User: The target is an NAD_binding_2 domain-containing protein from Rhabditida, possibly just one domain of it: MSFDEKDKADIAVIGLAVMGQNLILNMLEKGFVVCVYNRTVSKVDDFLANEGKGLRALGAHSLSELAEVLKKPRRIMLMVKAGQPVDAMISSILPFLDRGDIIIDGGNSEYTDTARRCTELKEKNIRFVGCGVSGGEEGTVLRFTVSCSAM
The starting design is a 70-residue minibinder: DVVTVGGLTTSDIRDPSDEEAINEFLEAIKNGEGEQELVIHVKKSKKETIDLYVNQLFRILDALDEAEKQ

Predicted structure:
């Protein structure tokens, strides 16, 4: 086991609003190493100094750094507002990804956006998972949509 | 309670602990059988819901890793 591999992150989470932080903390509690990133980079330092203090969270201050600290295949979860922000983040990170890397959209994206993204990313050999959460206290719905390669 | 494979709707309600249906979904992912969808209706606390979400997400990610090796 190389020292480098053992210290790399199992997953990256982009977006440090309440739901993003809750997911990160749950992943850390389960023993995963999590790389955290946010478009407002100072929020990364804030999270690590507060909610993430003493936990196995790594901060990335650029998307290139995020890609460097992840185990391969990379697992990158987007906790950003649905719609154009998701497409913008995908476009920004794609240059740093390799064949077989996985993008996870944790926003509550529309079905048509999810289907389009699956198709577009498949052409680039990048795998895509949509995983939305909807509903209220009594009726929460978890929806996982997975782009599969043709066999 | 029914969890279905192949993009089916929320009308199929199933207990999130129903491993048979979840395993069928995960197996389809491992085999690359087109676009797949899993819908889980959760009547749990926020903490338990997040726990379930993260658990299923990583099972999906592990299945995707297995599919890539094929």
């Amino acid at each position: 086991m190389s020292f480098d591999e053992k210290d790399k992150a199992d997953i990256a989470v982009i977006g440090l609003a309440v739901m993003g932080q809750n997911l990160i903390l749950n992943m850390l509690e389960k023993g995963f190493v999590v790389c955290v990133y946010n478009r407002t980079v100072s929020k990364v330092d804030d999270f690590l100094a507060n909610e993430g203090k003493g936990l196995r969270a790594l901060g990335a201050h650029s998307l290139s750094e995020l890609a460097e600290v992840l185990k391969k295949p990379r697992r990158i979860m987007l906790m950003v507002k649905a719609g154009q922000p998701v497409d913008a983040m995908i476009s920004s990170i794609l240059p740093f990804l390799d064949r077989g890397d996985i993008i996870i959209d944790g926003g509550n994206s529309e079905y048509t956006d999810t289907a389009r993204r699956c198709t577009e990313l498949k052409e680039k050999n990048i795998r895509f998972v949509g995983c939305g959460v909807s509903g209220g206290e009594e009726g929460t719905v978890l929806r996982f949509t997975v782009s599969c390669s043709a066999m | 309670d029914v969890v279905t494979v192949g993009g089916l709707t929320t009308s199929d309600i199933r207990d999130p602990s129903d491993e048979e249906a979840i395993n069928e979904f995960l197996e389809a992912i491992k085999n690359g059988e087109g676009e797949q969808e899993l819908v889980i209706h959760v009547k749990k606390s926020k903490k338990e819901t997040i726990d379930l979400y993260v658990n299923q997400l990583f099972r999906i990610l592990d299945a995707l890793d297995e599919a890539e090796k094929q």
How does it sit?

Advisor: Every structure and binding change here is a computational prediction, not an observation. The binder's third strand pairs backbone to backbone with target residues Thr140 to Val146. Its second helix lays Tyr53, Leu57 and Leu61 on a hydrophobic surface that includes target Met77 and Ile104, flanked by salt bridges to target Lys30, Arg75 and Arg127.

User: The first binder mutant has alanine in place of loop residue Glu35, which grazes target Cys118 and Val146, and glutamine in place of second-helix Phe58, which rests against target Ile11, Met27 and Phe32. Characterise the binding outcome.

Advisor: Improved binding is predicted, making this the best design so far. Gln58 keeps only target Phe32, Ala35 skims target Tyr111 and Val146, and binder Leu8 now meets Tyr111. Shedding a charge near hydrophobic residues may help, but neither edit is isolated.

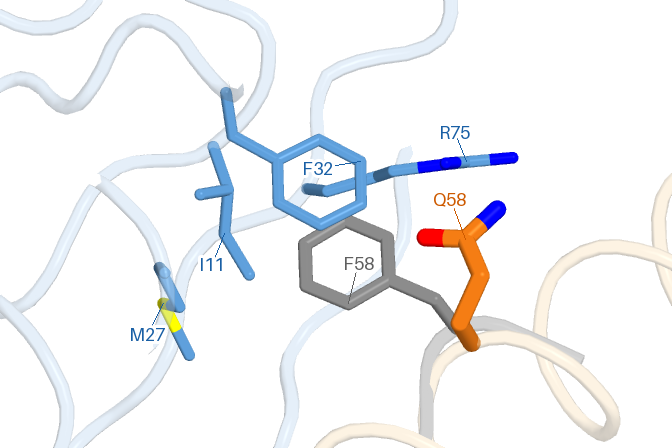
Glutamine in place of Phe58 near target Ile11, Met27 and Phe32, with the old side chain gray, the new orange and the target's residues blue. In every panel, a dashed line is a polar contact in that particular model; the text goes by what most predictions agree on, which may be fewer bonds.

User: Building on that, how's binding affected by glutamate in place of Leu38, on the strand against target Phe144, and lysine in place of second-helix Leu64, whose backbone hydrogen-bonds to target Arg127?

Advisor: Very negatively, in the model. Lys64 reaches target Ile102 and Val129, while Glu38 keeps the backbone pairing but loses the packing against Phe144. Both put charges against hydrophobic surface, which is probably costly.

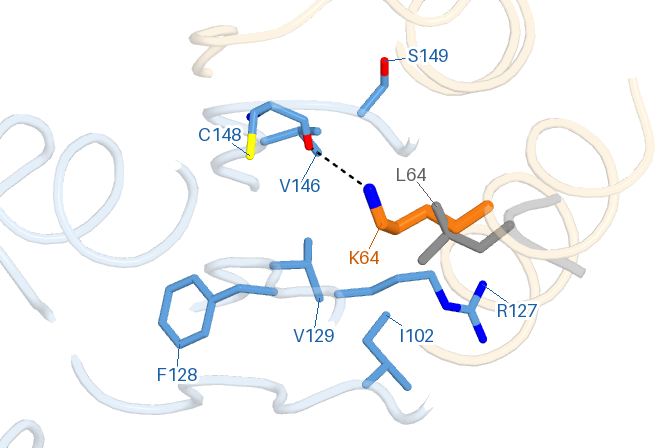
Lysine in place of Leu64, near target Ile102, Arg127 and Val129.

User: What's the likely effect of glycine in place of first-helix Ala28, which has no lasting contact, and arginine in place of strand residue Glu37, which salt-bridges target Arg143 and hydrogen-bonds to Thr145?

Advisor: A predicted loss in binding. Arg37 gives up both bonds and brings a positive charge beside Arg143, suggesting repulsion. Gly28 grazes target Cys148 and may also loosen its helix.

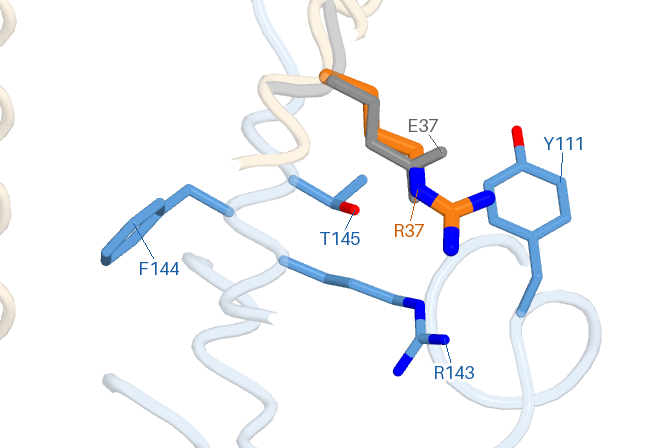
Arginine in place of Glu37, near target Arg143 and Thr145.

User: Take arginine in place of Glu33, a loop residue without a steady partner, and tyrosine in place of Leu38, which lies against target Phe144. Characterise the outcome.

Advisor: Impaired binding is predicted. Tyr38 still meets Phe144 and Arg33 brushes target Cys148, but binder Glu37, Leu52 and Asp65 lose interactions. The larger ring may disturb the surrounding fit.

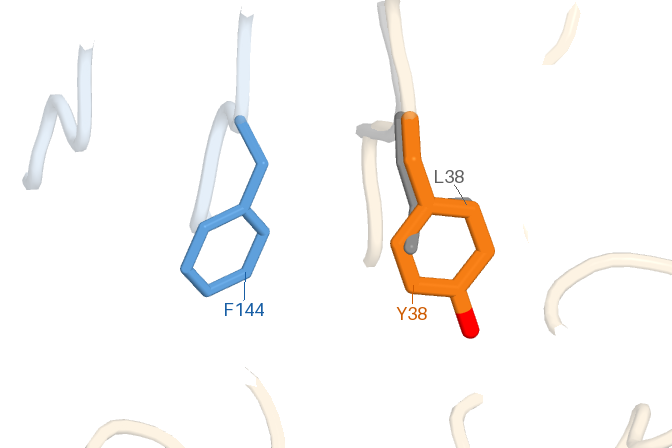
Tyrosine in place of Leu38, beside target Phe144.

User: How's binding affected by arginine in place of Glu33 with asparagine in place of second-helix Lys47, which salt-bridges target Glu29?

Advisor: It isn't, really, in the prediction. Neither new residue holds a contact, so that salt bridge looks dispensable. Arg33 seems tolerated, pointing to Tyr38 as the previous mutant's problem.

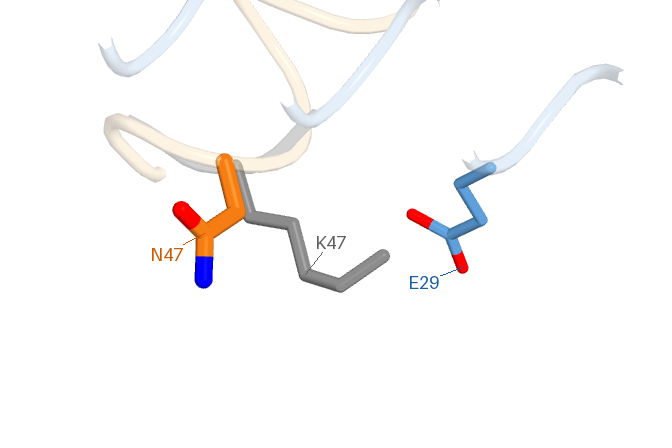
Asparagine in place of Lys47, with target Glu29.

User: What's the likely effect of valine in place of second-strand Leu8, which touches target Tyr111, and leucine in place of second-helix Ile50, which touches target Asn22 and Asn26?

Advisor: A loss in modelled binding. Both keep their partners, but binder Asn55 loses its hydrogen bond to target Lys30, and binder Lys47 and Asp51 approach like charges. The helix may sit less comfortably.

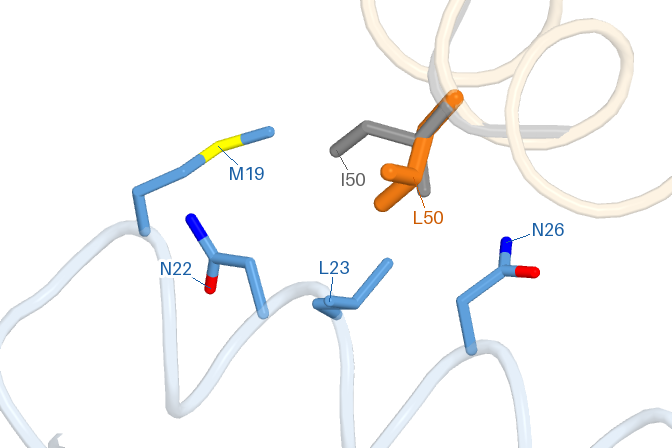
Leucine in place of Ile50, near target Asn22 and Asn26.

User: Pair valine in place of Leu8 with alanine in place of second-helix Leu52, which leans on target Leu142. Characterise the outcome.

Advisor: Impaired binding, as computed. Val8 retains target Tyr111, but Ala52 hardly reaches Leu142. Lost hydrophobic packing is plausible, though Val8 appears in both this mutant and the previous one and may contribute.

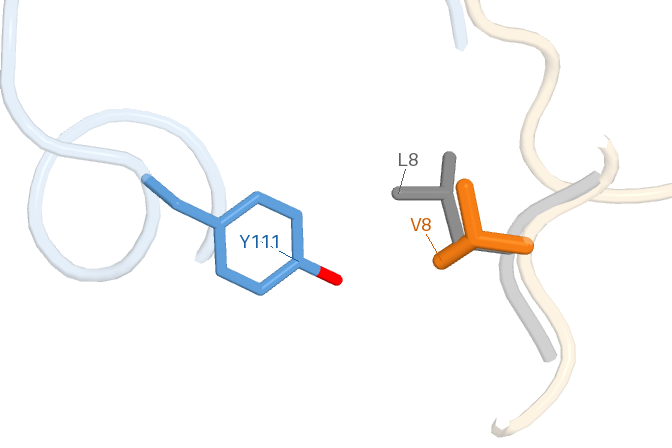
Valine in place of Leu8, beside target Tyr111.

User: How's binding affected by glutamate in place of first-helix Ile29, which contacts target Val146, and methionine in place of Leu52, against target Leu142?

Advisor: Negatively, by a large predicted margin. Both contacts persist, and Glu29 even hydrogen-bonds to the backbone of target Cys148, but binder Glu37 loses its bond to target Thr145. Partly burying a charge against Val146 may cost more than the new bond repays.

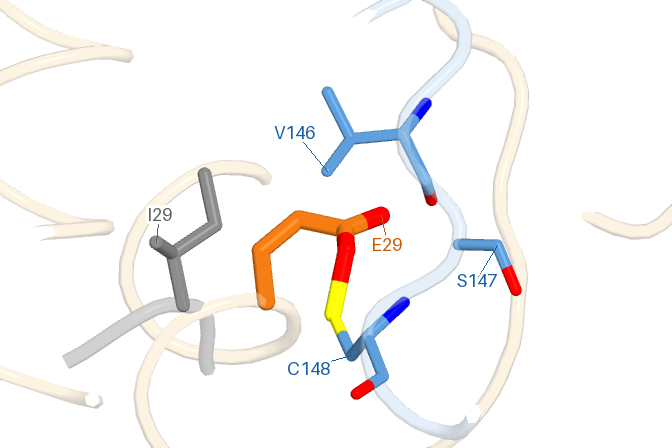
Glutamate in place of Ile29, near target Val146, Ser147 and Cys148.

User: Next come glutamine in place of loop residue Gly32, which has no stable contact, and phenylalanine in place of Tyr53, which sits among target Leu23, Met77, Val133 and Phe144 and hydrogen-bonds to the backbone of Cys131. What's the likely effect?

Advisor: A predicted gain in binding, so both edits join the best design so far. Phe53 fills the same pocket without the hydrogen bond and adds target Gly132, while Gln32 grazes target Ser149. The pocket seems not to need a hydroxyl, though either edit could supply the gain.

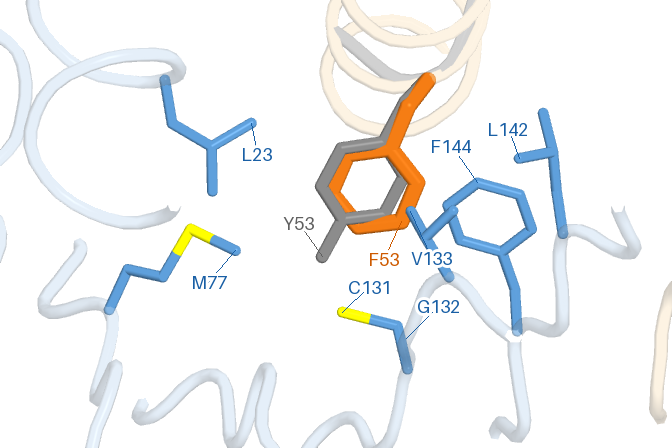
Phenylalanine in place of Tyr53, among target Leu23, Met77, Cys131, Gly132 and Phe144.

User: From that design, take tyrosine in place of Ala35, now against target Ser147, and proline in place of second-helix Asn55, which hydrogen-bonds to target Lys30. Characterise the outcome.

Advisor: Severely impaired binding is predicted. Tyr35 shifts to target Thr145, and Pro55 touches Lys30 without the hydrogen bond. Proline tends to disrupt helices, making it the likelier culprit.

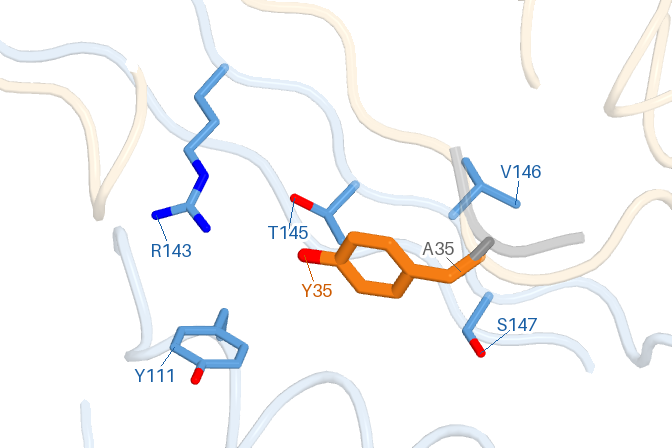
Tyrosine in place of Ala35, near target Thr145 and Ser147.

User: How's binding affected by arginine in place of Leu8, against target Tyr111, and valine in place of Ile29, against target Val146?

Advisor: Negatively, the model says. Both partners are retained, and binder Glu68 gains a salt bridge to target Arg127, so the contacts don't explain the decline.

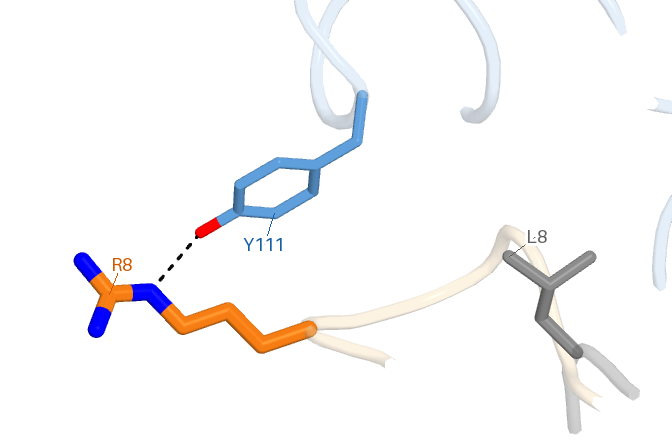
Arginine in place of Leu8 beside target Tyr111, with the old binder overlaid on the new pose.

User: What's the likely effect of isoleucine in place of Gln56 and threonine in place of Ile60, both second-helix residues resting on target Phe144?

Advisor: Likely no real change in predicted binding, so neither is kept. Ile56 holds Phe144, while Thr60 only skims it and target Val146. Hydrophobic character gained at one position may offset that lost at the other.

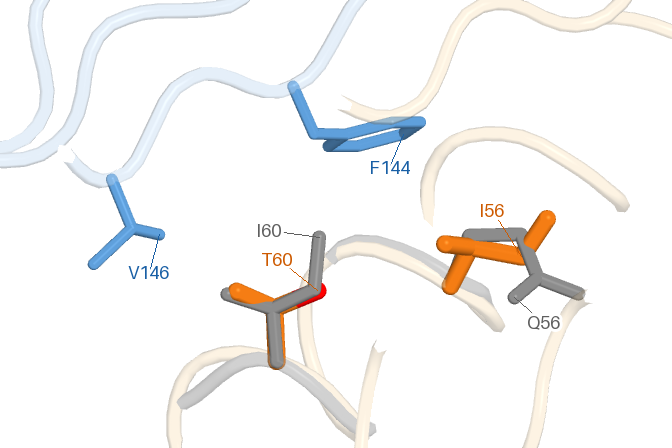
Isoleucine in place of Gln56 and threonine in place of Ile60, near target Phe144 and Val146.

User: Consider arginine in place of Lys44, a loop residue with no regular partner, and phenylalanine back in place of Gln58, which touches target Phe32. Characterise the outcome.

Advisor: Essentially unchanged binding is computed. Arg44 stays free, and Phe58 regains target Ile11 and Met27 without evident benefit. That hints that Ala35 mattered more in the first mutant, although the background now differs.

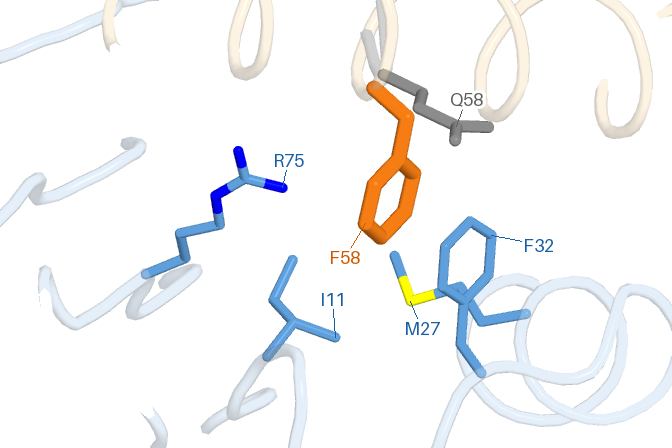
Phenylalanine in place of Gln58, near target Ile11, Met27 and Phe32.

User: How's binding affected by leucine in place of first-helix Phe25, which makes no consistent target contact, and isoleucine in place of Leu57, which meets target Met77 and Ile104?

Advisor: Negatively, by prediction. Ile57 keeps both and adds target Phe144, binder Phe53 loses Met77, and Leu25 stays off the target. Altered packing within the binder or at the interface could be responsible.

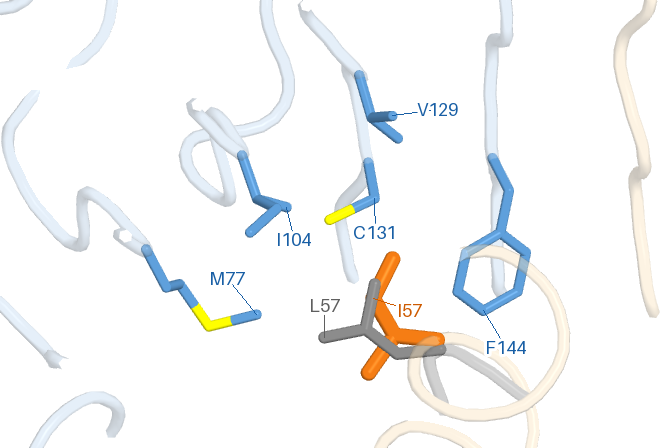
Isoleucine in place of Leu57, near target Met77, Ile104 and Phe144.

User: What's the likely effect of tyrosine back in place of Phe53, in the pocket by target Cys131, and threonine in place of Ile60, against target Phe144?

Advisor: No real change in binding is expected. Tyr53 restores the hydrogen bond to Cys131, and Thr60 makes only glancing contact. Either ring apparently suits the pocket, so the earlier gain can't be assigned to phenylalanine alone.

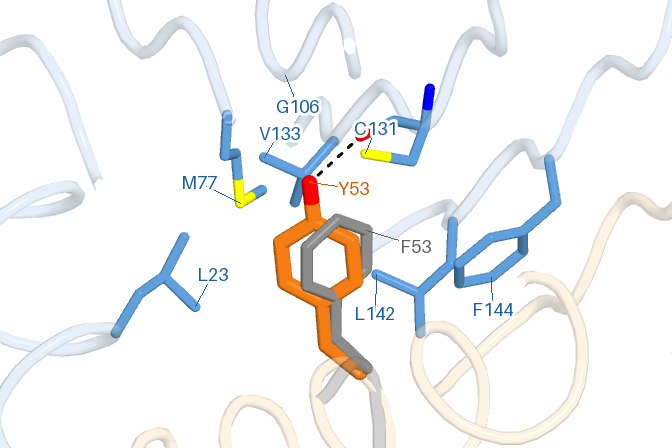
Tyrosine in place of Phe53, among target Leu23, Met77, Cys131 and Phe144.

User: Take glutamate in place of Gln32, which grazes target Ser149, and leucine in place of strand residue Ile40, which meets target Leu142 through backbone and side chain. Characterise the outcome.

Advisor: Impaired binding is predicted. Glu32 settles against target Ala150, and Leu40 keeps only the backbone bond. That side-chain contact also vanishes in mutants that hold level, so the new charge or leucine's weaker preference for strands may matter more.

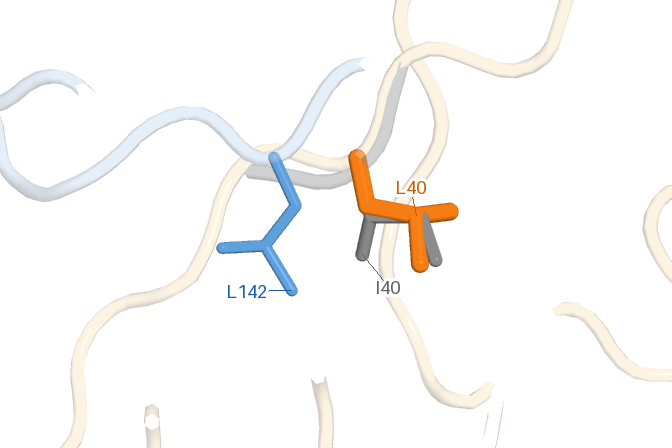
Leucine in place of Ile40, beside target Leu142.

User: How's binding affected by glutamine in place of Glu37, the partner of target Arg143 and Thr145, and valine in place of Leu57, against target Met77 and Ile104?

Advisor: Hardly at all, as modelled. Gln37 hydrogen-bonds to both partners, apparently standing in for the salt bridge. Val57 trades Ile104 for target Phe144. Valine branches like isoleucine, so branching alone probably doesn't explain the Ile57 mutant's decline.

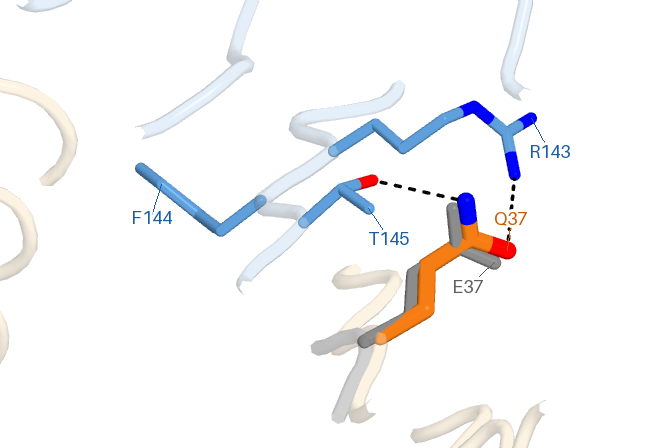
Glutamine in place of Glu37, near target Arg143 and Thr145.

User: Which design comes out best overall?

Advisor: The one with glutamine in place of Gly32, alanine in place of Glu35, phenylalanine in place of Tyr53 and glutamine in place of Phe58. It is predicted to bind far better than the start, with a confidently modelled interface.
Its sequence is: DVVTVGGLTTSDIRDPSDEEAINEFLEAIKNQEGAQELVIHVKKSKKETIDLFVNQLQRILDALDEAEKQ

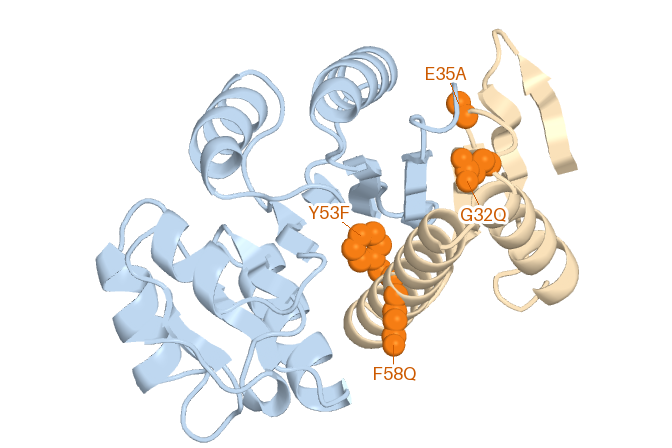
The whole final complex, with the target pale blue, the binder pale orange and the side chains changed from the start as orange spheres.

User: What does this target want from a binder?

Advisor: The predictions favor a strand, binder residues 36 to 42, paired with target Thr140 to Val146, beside a helix covering the hydrophobic surface. On that helix they favor phenylalanine or tyrosine at 53 and aliphatic side chains at 50, 52 and 57. Binder Leu61 and the aspartates facing target Lys30, Arg75 and Arg127 also carry the interface, though no edit tests them.

On the strand, they favor leucine at 38, isoleucine at 40, and glutamate or glutamine at 37 to engage target Arg143. Elsewhere they favor keeping binder Leu8, Ile29, Gln32 and a small residue at 35, while 33, 44, 47, 58 and 60 look tolerant.

They disfavor charges against hydrophobic surface at binder positions 29, 38 or 64, a positive charge facing target Arg143, and proline within the helix. Because the edits come in pairs, each single-position preference remains an inference.